# Redesigning a minibinder for a bacterial SDR family oxidoreductase

Target sequence: MVFDNALRSNVYATFFCCRRFAQIRTSAGGGGKMINVTSVHEDIPNVGGADYDCSKGALRMLTRTLALELAPQRTNVNSLAPGMVLTPFNQAAIDDPKLLEEQVQSIPWKRAAQPSEIARLAAFLASSDADYVTGATYVMDGGLQRSLGQGA

Starting binder: MKKSSKKDFKSVLQEIFREVAESDDDDDEEIIAKLEKKIKKKLPDKSILLAIAILYLHILTKLRNVGRQNVYILIVFNSPKSNIPIEFKSKR

Folding the sequences together gives this model.
């Protein structure tokens, strides 16, 4: 069943990686930072995407639960949720300005992000400047998650 | 997900990690340009795996200054078509 595969791929694998990291940090006296790169779809549903959307919702709660459990050892646990990012997955839009313009209309900022923009937020979450940040999701989507879609 | 695609993706991520770690003194733009060319040749064009690899490259390159002070970081990527969690620690 497709739904079961999404849970096995998204949720169980992520949980095992986080658990292993947490065990290593506990044995080493604490500290460390986890960053789960998710998607705006941890909050926004898609028709036909029940398996993906449910798995992202589960990952959101995993982030929050682990943040609470690992707080005594000062291990930070956060999520970073991008919207549209200009990577080769979106190569058709990169190559066709008319298609890109059409696809970014649902985004309030009317553009997609560059990978370097995502990287800067990840670096902040990994730094000592973010030591008090845990259990949070940082959305980088030009407002997409708060939009109802079409600009008309 | 096919086994050969997953093996190729994992080896690409390992190569990115090694190359970024070995280039501590290099300019970020130079490292990114060099490695983007390499990984575009190894992964399917227009694929989510290639997109994740590109994003991973940018994140790691930015993190190398943060990771130099015994900071231990786990980054996990989750996508609709490839849910390969990636664990790493800073080399310090």
């Amino acid at each position: 069943m497709v739904f079961d595969n999404a849970l096995r791929s998204n949720v169980y694998a992520t949980f095992f990686c986080c658990r292993r990291f947490a065990q290593i940090r506990t044995s080493a006296g604490g500290g460390g930072k986890m960053i789960n790169v998710t998607s705006v779809h941890e909050d926004i549903p898609n028709v036909g995407g029940a398996d993906y959307d449910c798995s992202k919702g589960a990952l959101r709660m995993l982030t929050r639960t682990l943040a609470l459990e690992l707080a005594p050892q000062r291990t930070n646990v956060n999520s970073l949720a991008p919207g549209m990012v200009l990577t080769p997955f979106n190569q058709a839009a990169i190559d066709d300005p008319k298609l890109l313009e059409e696809q970014v209309q649902s985004i309030p900022w009317k553009r997609a992000a560059q990978p370097s923009e995502i990287a800067r937020l990840a670096a902040f979450l990994a730094s000592s400047d973010a030591d008090y940040v845990t259990g949070a999701t940082y959305v980088m989507d030009g407002g997409l998650q708060r939009s109802l879609g079409q600009g008309a | 997900m096919k086994k050969s695609s997953k093996k190729d993706f994992k080896s690409v991520l390992q190569e990115i990690f090694r190359e970024v770690a070995e280039s501590d003194d290099d300019d970020d733009e130079e490292i990114i340009a060099k490695l983007e060319k390499k990984i575009k040749k190894k992964l399917p064009d227009k694929s989510i795996l290639l997109a994740i690899a590109i994003l991973y490259l940018h994140i790691l390159t930015k993190l190398r200054n943060v990771g130099r002070q015994n900071v231990y970081i786990l980054i996990v990527f989750n996508s609709p078509k490839s849910n390969i969690p990636i664990e790493f620690k800073s080399k310090r």

All structures and binding changes here are computational predictions, not laboratory observations.

## E36M+I54M+N83T

The starting binder is our first reference. Its Glu36 has no steady partner, while Ile54 touches target Pro88 and Asn83 touches Asn10. Is a colleague right to suspect that this mutant binds more poorly?

Prediction: No, binding is comparable. Met54 also reaches target Thr87 and Pro115, but Met36 only grazes Pro88, and Thr83 only grazes Ser9 and Asn10. Gains and losses may cancel, and the reference stays.

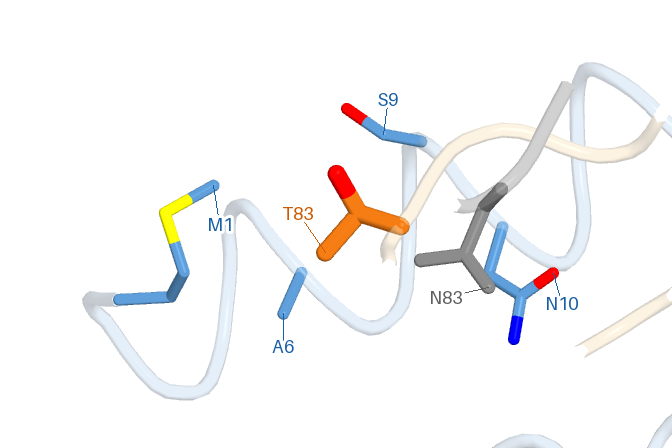
N83T near target Ser9 and Asn10, with the old side chain gray, the new one orange and target residues blue. Dashes in these pictures mark polar contacts in a single prediction; only those that persist from model to model count as bonds in the text.

## I48A+I73V+F77Y

Binder Ile48 rests on target Phe89, Ile73 on Ala126 and Phe77 on Val37. Would switching to this mutant improve our hit?

Prediction: No, it is a large setback, with no reliable binding pose. Trimming two greasy side chains and adding a hydroxyl to another could weaken hydrophobic packing.

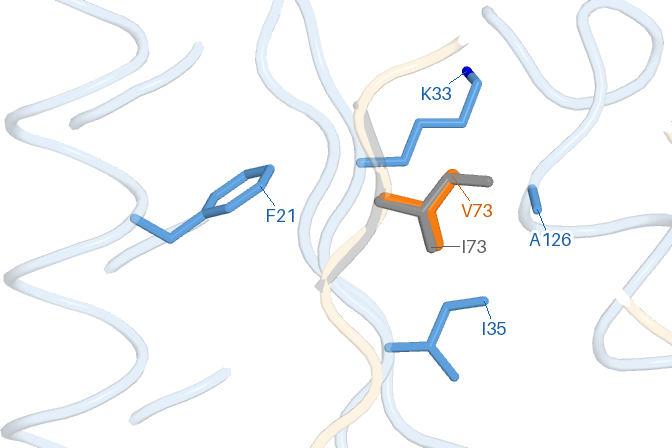
I73V with target Ile35 and Ala126.

## H58I+Y72E+P85Y

Binder His58 touches target Pro115, and Pro85 touches Cys17. Tyr72 lies against Phe21 and Arg25, its backbone paired with Lys33. How does this mutant compare with the reference?

Prediction: It probably underperforms badly, finding no convincing placement. Losing the ring beside target Phe21 is one possible cause among the three changes.

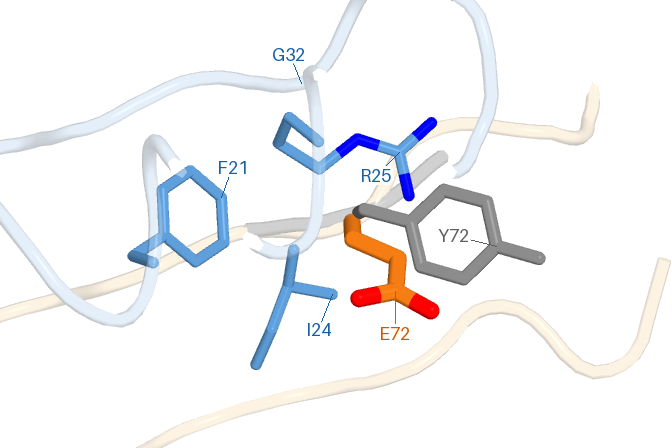
Y72E with target Phe21 and Arg25.

## L55I+H58G+P80A

On the binder's third helix, Leu55 meets target Pro115 and Ile118, and His58 meets Pro115. Loop residue Pro80 touches target Tyr52. Would these changes strengthen the grip?

Prediction: No, they weaken it. The pose shifts, Ile55 and Gly58 only brush the target, and Ala80 loses contact. Glycine removes a side chain and tends to destabilize helices, which may contribute.

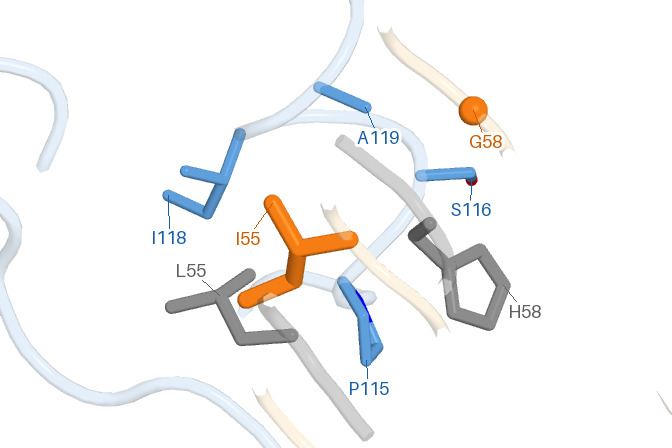
L55I and H58G with target Pro115, Ile118 and Ala119.

## L50P+L63S+N78T

Binder Leu50 touches target Pro88, and Leu63 touches Ala123. Asn78 hydrogen-bonds to Thr14 and pairs its backbone with Val37. Is it true that this mutant binds less well?

Prediction: Yes, far less well, with no dependable pose. Proline may disrupt the third helix, while serine gives up a hydrophobic contact and threonine may not reproduce asparagine's bonding.

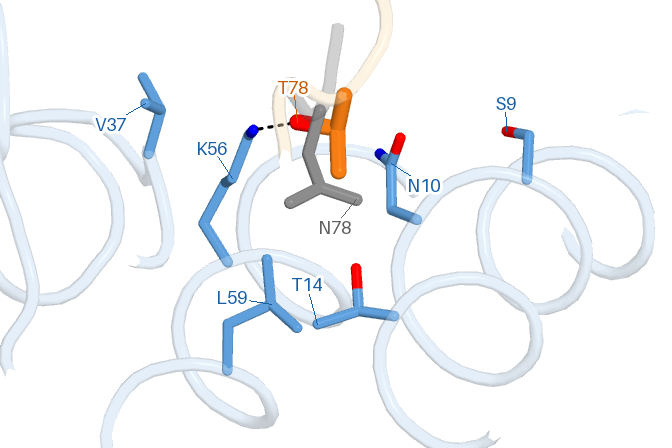
N78T with target Thr14, Val37 and Lys56.

## K46T+L63R+L74F

Binder Lys46 touches target Gln91, and Leu63 touches Ala123. Leu74 nestles among Cys18, Phe21 and Met34 while pairing with the target's strand. Would this mutant be an upgrade?

Prediction: No, it is a major step back, and its placement is uncertain. Arginine may suit the alanine surface poorly, and phenylalanine may crowd leucine's niche.

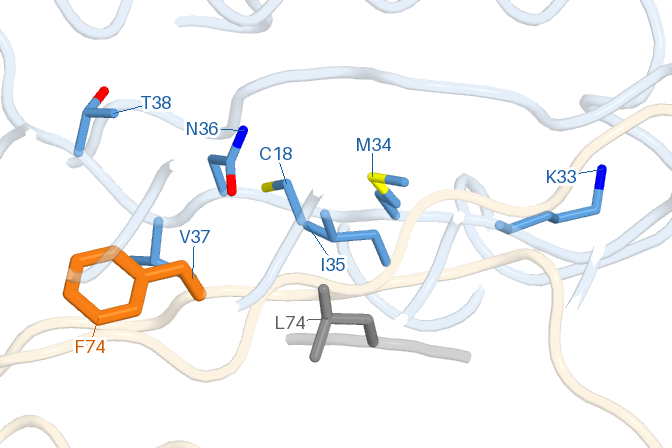
L74F overlaid near target Cys18, Met34 and Ile35.

## L50R+L63P+L74Y

These binder leucines contact target Pro88, Ala123 and the Cys18/Phe21/Met34 patch, respectively. How does replacing them all affect binding?

Prediction: The mutant probably falls far short, with no trustworthy pose. Each of these leucines has now been replaced only in poorly scoring mutants, suggesting a preference for aliphatic side chains, though none is tested alone.

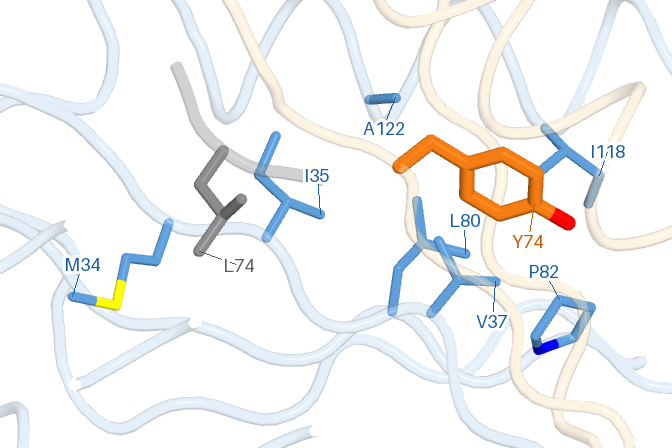
L74Y overlaid near target Met34, Ile35 and Val37.

## V71T+I73L+V76D

Binder Val71 grazes target Ala126, and Ile73 rests on it. Val76 touches Thr14 and Asn36, pairing its backbone with Ile35 and Val37. Does this mutant hold on more tightly?

Prediction: No, it holds much more weakly and has no well-defined pose. Burying aspartate's charge along the paired strands is a plausible cost.

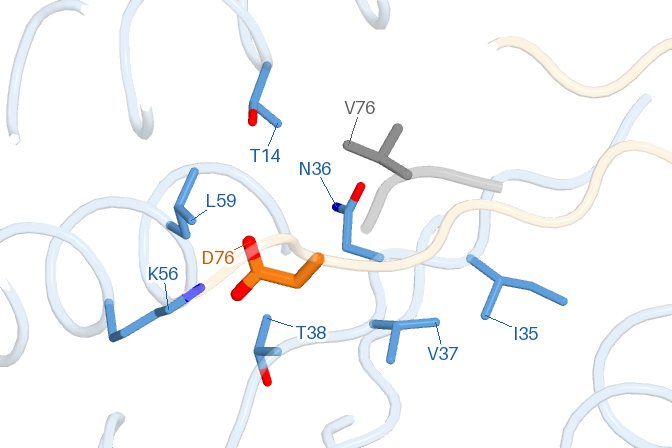
V76D overlaid near target Thr14, Asn36 and Val37.

## I54N+I59E+S79D

Binder Ile54 touches target Pro88, Ile59 covers Ala119 and Ala122, and Ser79 skims Asn10, Tyr52 and Lys56. Should we believe a colleague who expects poorer binding?

Prediction: Yes, it is much poorer, and no credible complex emerges. Proline and alanine side chains offer polar newcomers no hydrogen bonds to repay the loss of surrounding water.

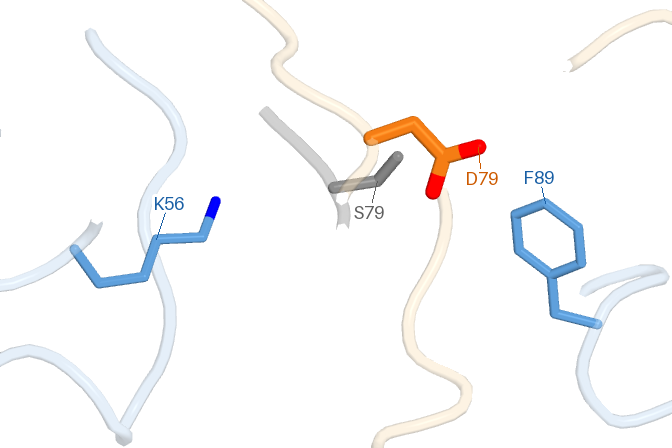
S79D with target Lys56 and Phe89.

## Y72H+V76N+N83T

Binder Tyr72 lies on target Phe21 and Arg25, Val76 on Thr14 and Asn36, and Asn83 on Asn10. Would adopting this mutant improve our hit?

Prediction: Yes, it is an improvement and becomes the reference. His72 keeps tyrosine's partners and adds a backbone bond to target Ile35. Asn76 hydrogen-bonds to Thr14, although binder Asn78 loses its own bond there, and Thr83 brushes Ser9 and Ala13. A neutral amide may suit position 76 by bonding without burying a charge, but its contribution is not isolated.

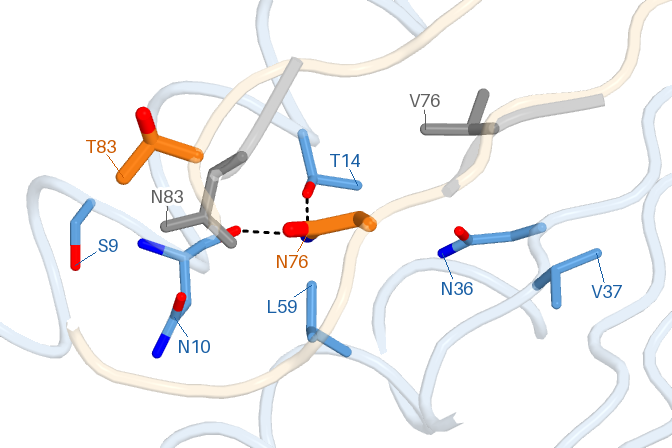
V76N and N83T, old and new overlaid, with target Ser9, Asn10, Thr14 and Val37.

## Q69K+N70G+H72D

In a binder loop, Gln69 grazes target Lys33, Ala126 and Ser128, while Asn70 touches Arg25 and bonds to Lys33's backbone. His72 lies on Phe21 and Arg25. How does this mutant measure up?

Prediction: It probably underperforms the reference. Asp72 forms a salt bridge with target Arg25, but Lys69 and Gly70 make no steady contact. The charge pair apparently cannot offset losing the ring and the loop's hold.

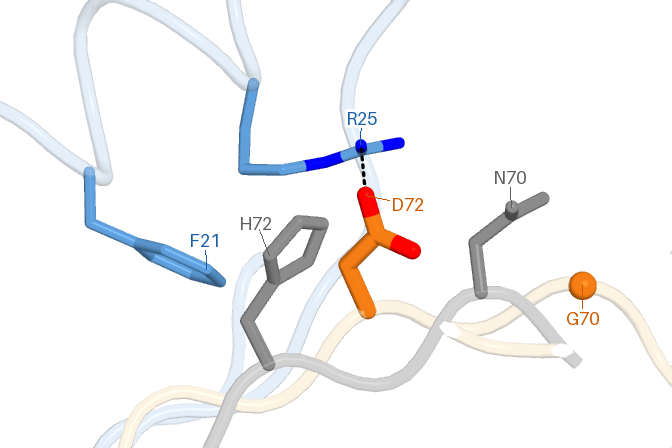
H72D and N70G, old and new overlaid, with target Phe21 and Arg25.

## S5T+I48A+I54M

Binder Ser5 has no steady partner, Ile48 touches target Phe89, and Ile54 touches Pro88. Would these changes tighten the grip?

Prediction: No, binding stays roughly where it was, as does the reference. Thr5 remains unengaged, Met54 keeps the Pro88 contact, and Ala48 only skims Phe89. Bulk at position 48 seems dispensable.

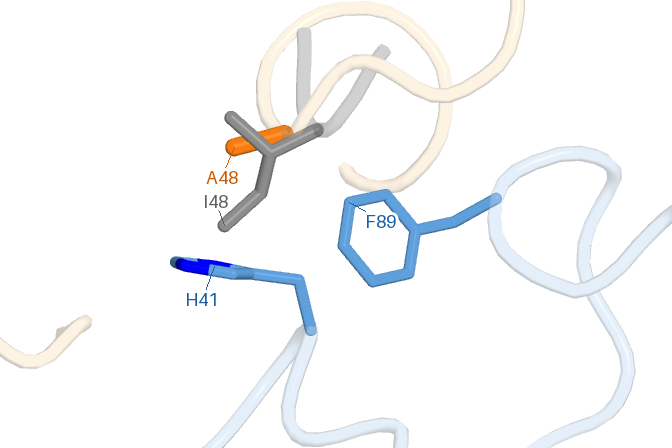
I48A with target His41 and Phe89.

## A51S+K62E+S82G

Binder Ala51 sits against target His41 and Thr87, and Lys62 against Ala119, Arg120 and Ala123. Ser82 has no steady partner. Is it fair to expect weaker binding from this mutant?

Prediction: No, it binds far more strongly and becomes the reference. Ser51 keeps alanine's contacts and adds hydrogen bonds to target Thr87 and the Phe89 backbone. Glu62 replaces a positive charge beside Arg120, possibly easing repulsion, though no salt bridge appears. Gly82 brushes Ser9 and Asn10. The credit cannot be divided among them.

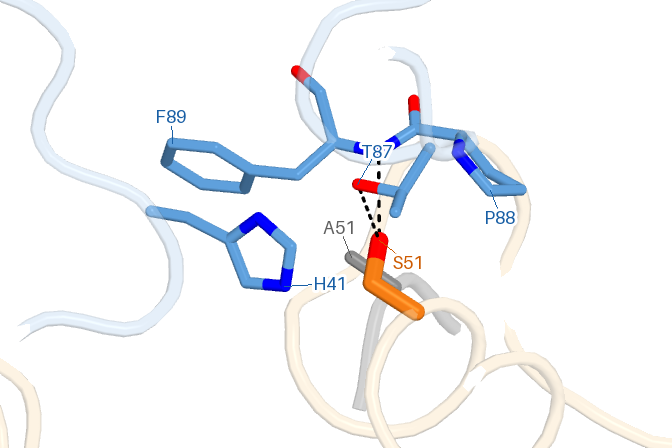
A51S with target His41, Thr87 and Phe89.

## K40E+F77Y+S79T

Binder Lys40 has no steady partner, Phe77 rests on target Val37 and Val40, and Ser79 bonds to Asn10 through a backbone hydrogen bond. Would this mutant make a better lead?

Prediction: No, it is a severe setback. Glu40 stays unengaged and Thr79 keeps the bond, but Tyr77 loses target Val40, as does the backbone of binder Asn78. F77Y also appeared in an earlier poor mutant, so its hydroxyl may be unwelcome beside these valines.

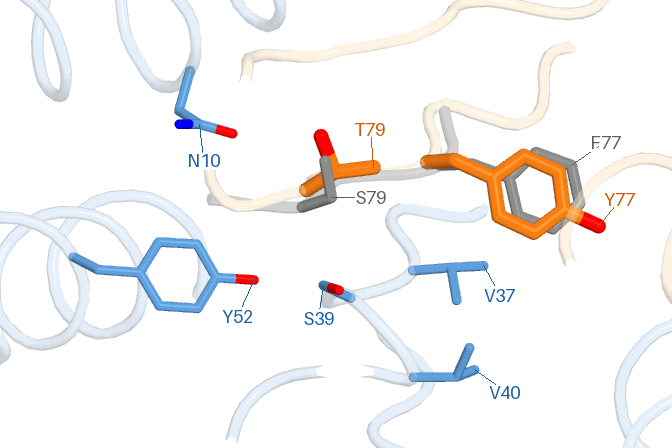
F77Y and S79T with target Asn10, Val37 and Val40.

## I48A+I54M+S79T

Binder Ile48 touches target Phe89, Ile54 touches Pro88, and Ser79 bonds to Asn10. Where does this combination stand against the reference?

Prediction: It probably matches the reference, which we keep. Ala48 grazes Phe89, while Met54 and Thr79 preserve their contacts. S79T looks tolerable, pointing to F77Y or K40E for the previous loss.

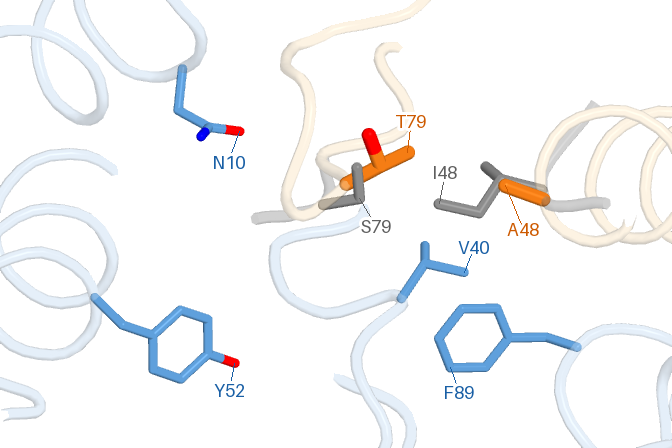
S79T and I48A with target Asn10 and Phe89.

## I52M+H72Q+N76Y

Binder Ile52 grazes target Val40. His72 touches Phe21 and hydrogen-bonds to Arg25, while Asn76 touches Thr14 and hydrogen-bonds to Asn36. Would this mutant strengthen the hold?

Prediction: No, it weakens it greatly. The pose shifts, Met52 loses contact, and Gln72 lets go of target Arg25. Tyr76 reaches Thr38 and Leu59, but its backbone pairing moves from Ile35 and Val37 to Val37 and Ser39. Its bulk may push the strand out of place.

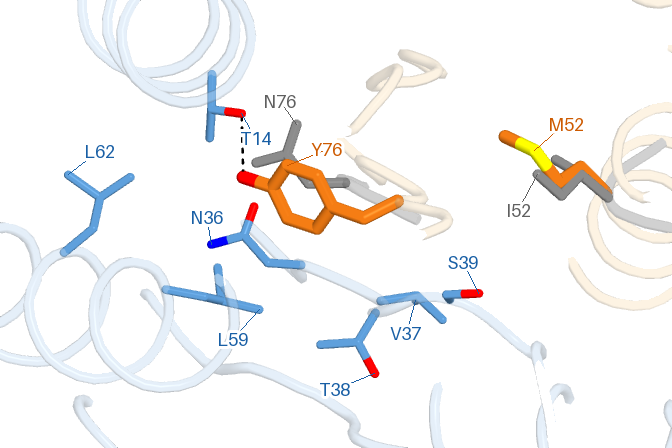
N76Y and I52M, old and new overlaid, with target Thr14, Val37, Ser39 and Leu59.

## K46M+I48F+I75N

Binder Lys46 touches target Gln91, Ile48 touches Phe89, and strand residue Ile75 touches Ile35. Is a skeptical colleague right that this mutant binds worse?

Prediction: Yes, much worse. The pose shifts, and although Phe48 adds target His41, Met46 loses Gln91 and Asn75 leaves Ile35, merely grazing Val37. Losing hydrophobic packing between the strands is a plausible cause.

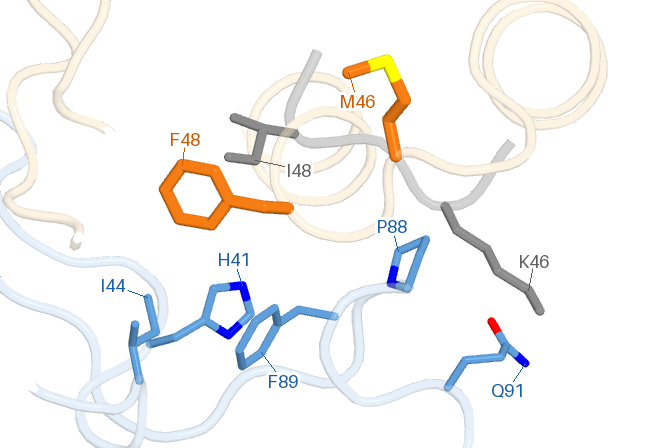
I48F and K46M with target His41, Phe89 and Gln91.

## What this target wants

The best design carries A51S+K62E+Y72H+V76N+S82G+N83T. It is predicted to bind far better than the starting binder, with a confidently modelled interface.

Final sequence: MKKSSKKDFKSVLQEIFREVAESDDDDDEEIIAKLEKKIKKKLPDKSILLSIAILYLHILTELRNVGRQNVHILINFNSPKGTIPIEFKSKR

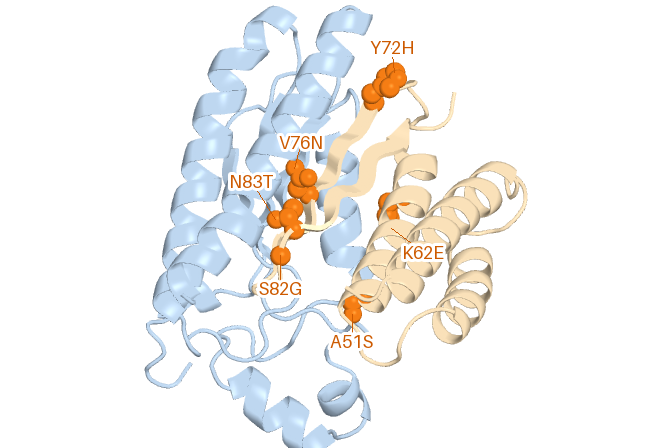
The final complex, with the target pale blue, the binder pale orange and changed side chains as orange spheres.

The predictions favor a binder strand, residues 72 to 78, paired with the target's backbone from Lys33 to Val40. Along it, they favor a ring such as histidine at 72 against target Phe21 and Arg25, with hydrophobic Ile73, Leu74, Ile75 and Phe77. Neutral asparagines at 76 and 78 bond to target Asn36 and Thr14, and nearby Thr83 bonds to Ser9, Asn10 and Thr14.

On the binder's third helix, they favor nonpolar side chains at 50 and 54 against target Pro88, and at 55, 59 and 63 along the helix from Pro115 to Ala126, with His58 beside Pro115. A small hydrogen-bonding residue suits 51, and glutamate suits 62 near target Arg120. Alanine at 48, methionine at 54 and threonine at 79 appear tolerated.

The predictions disfavor proline or glycine in that helix, charges on its hydrophobic face, aromatics at 74, aspartate or tyrosine at 76, and tyrosine at 77. Because every mutant combines several changes, these preferences remain inferences.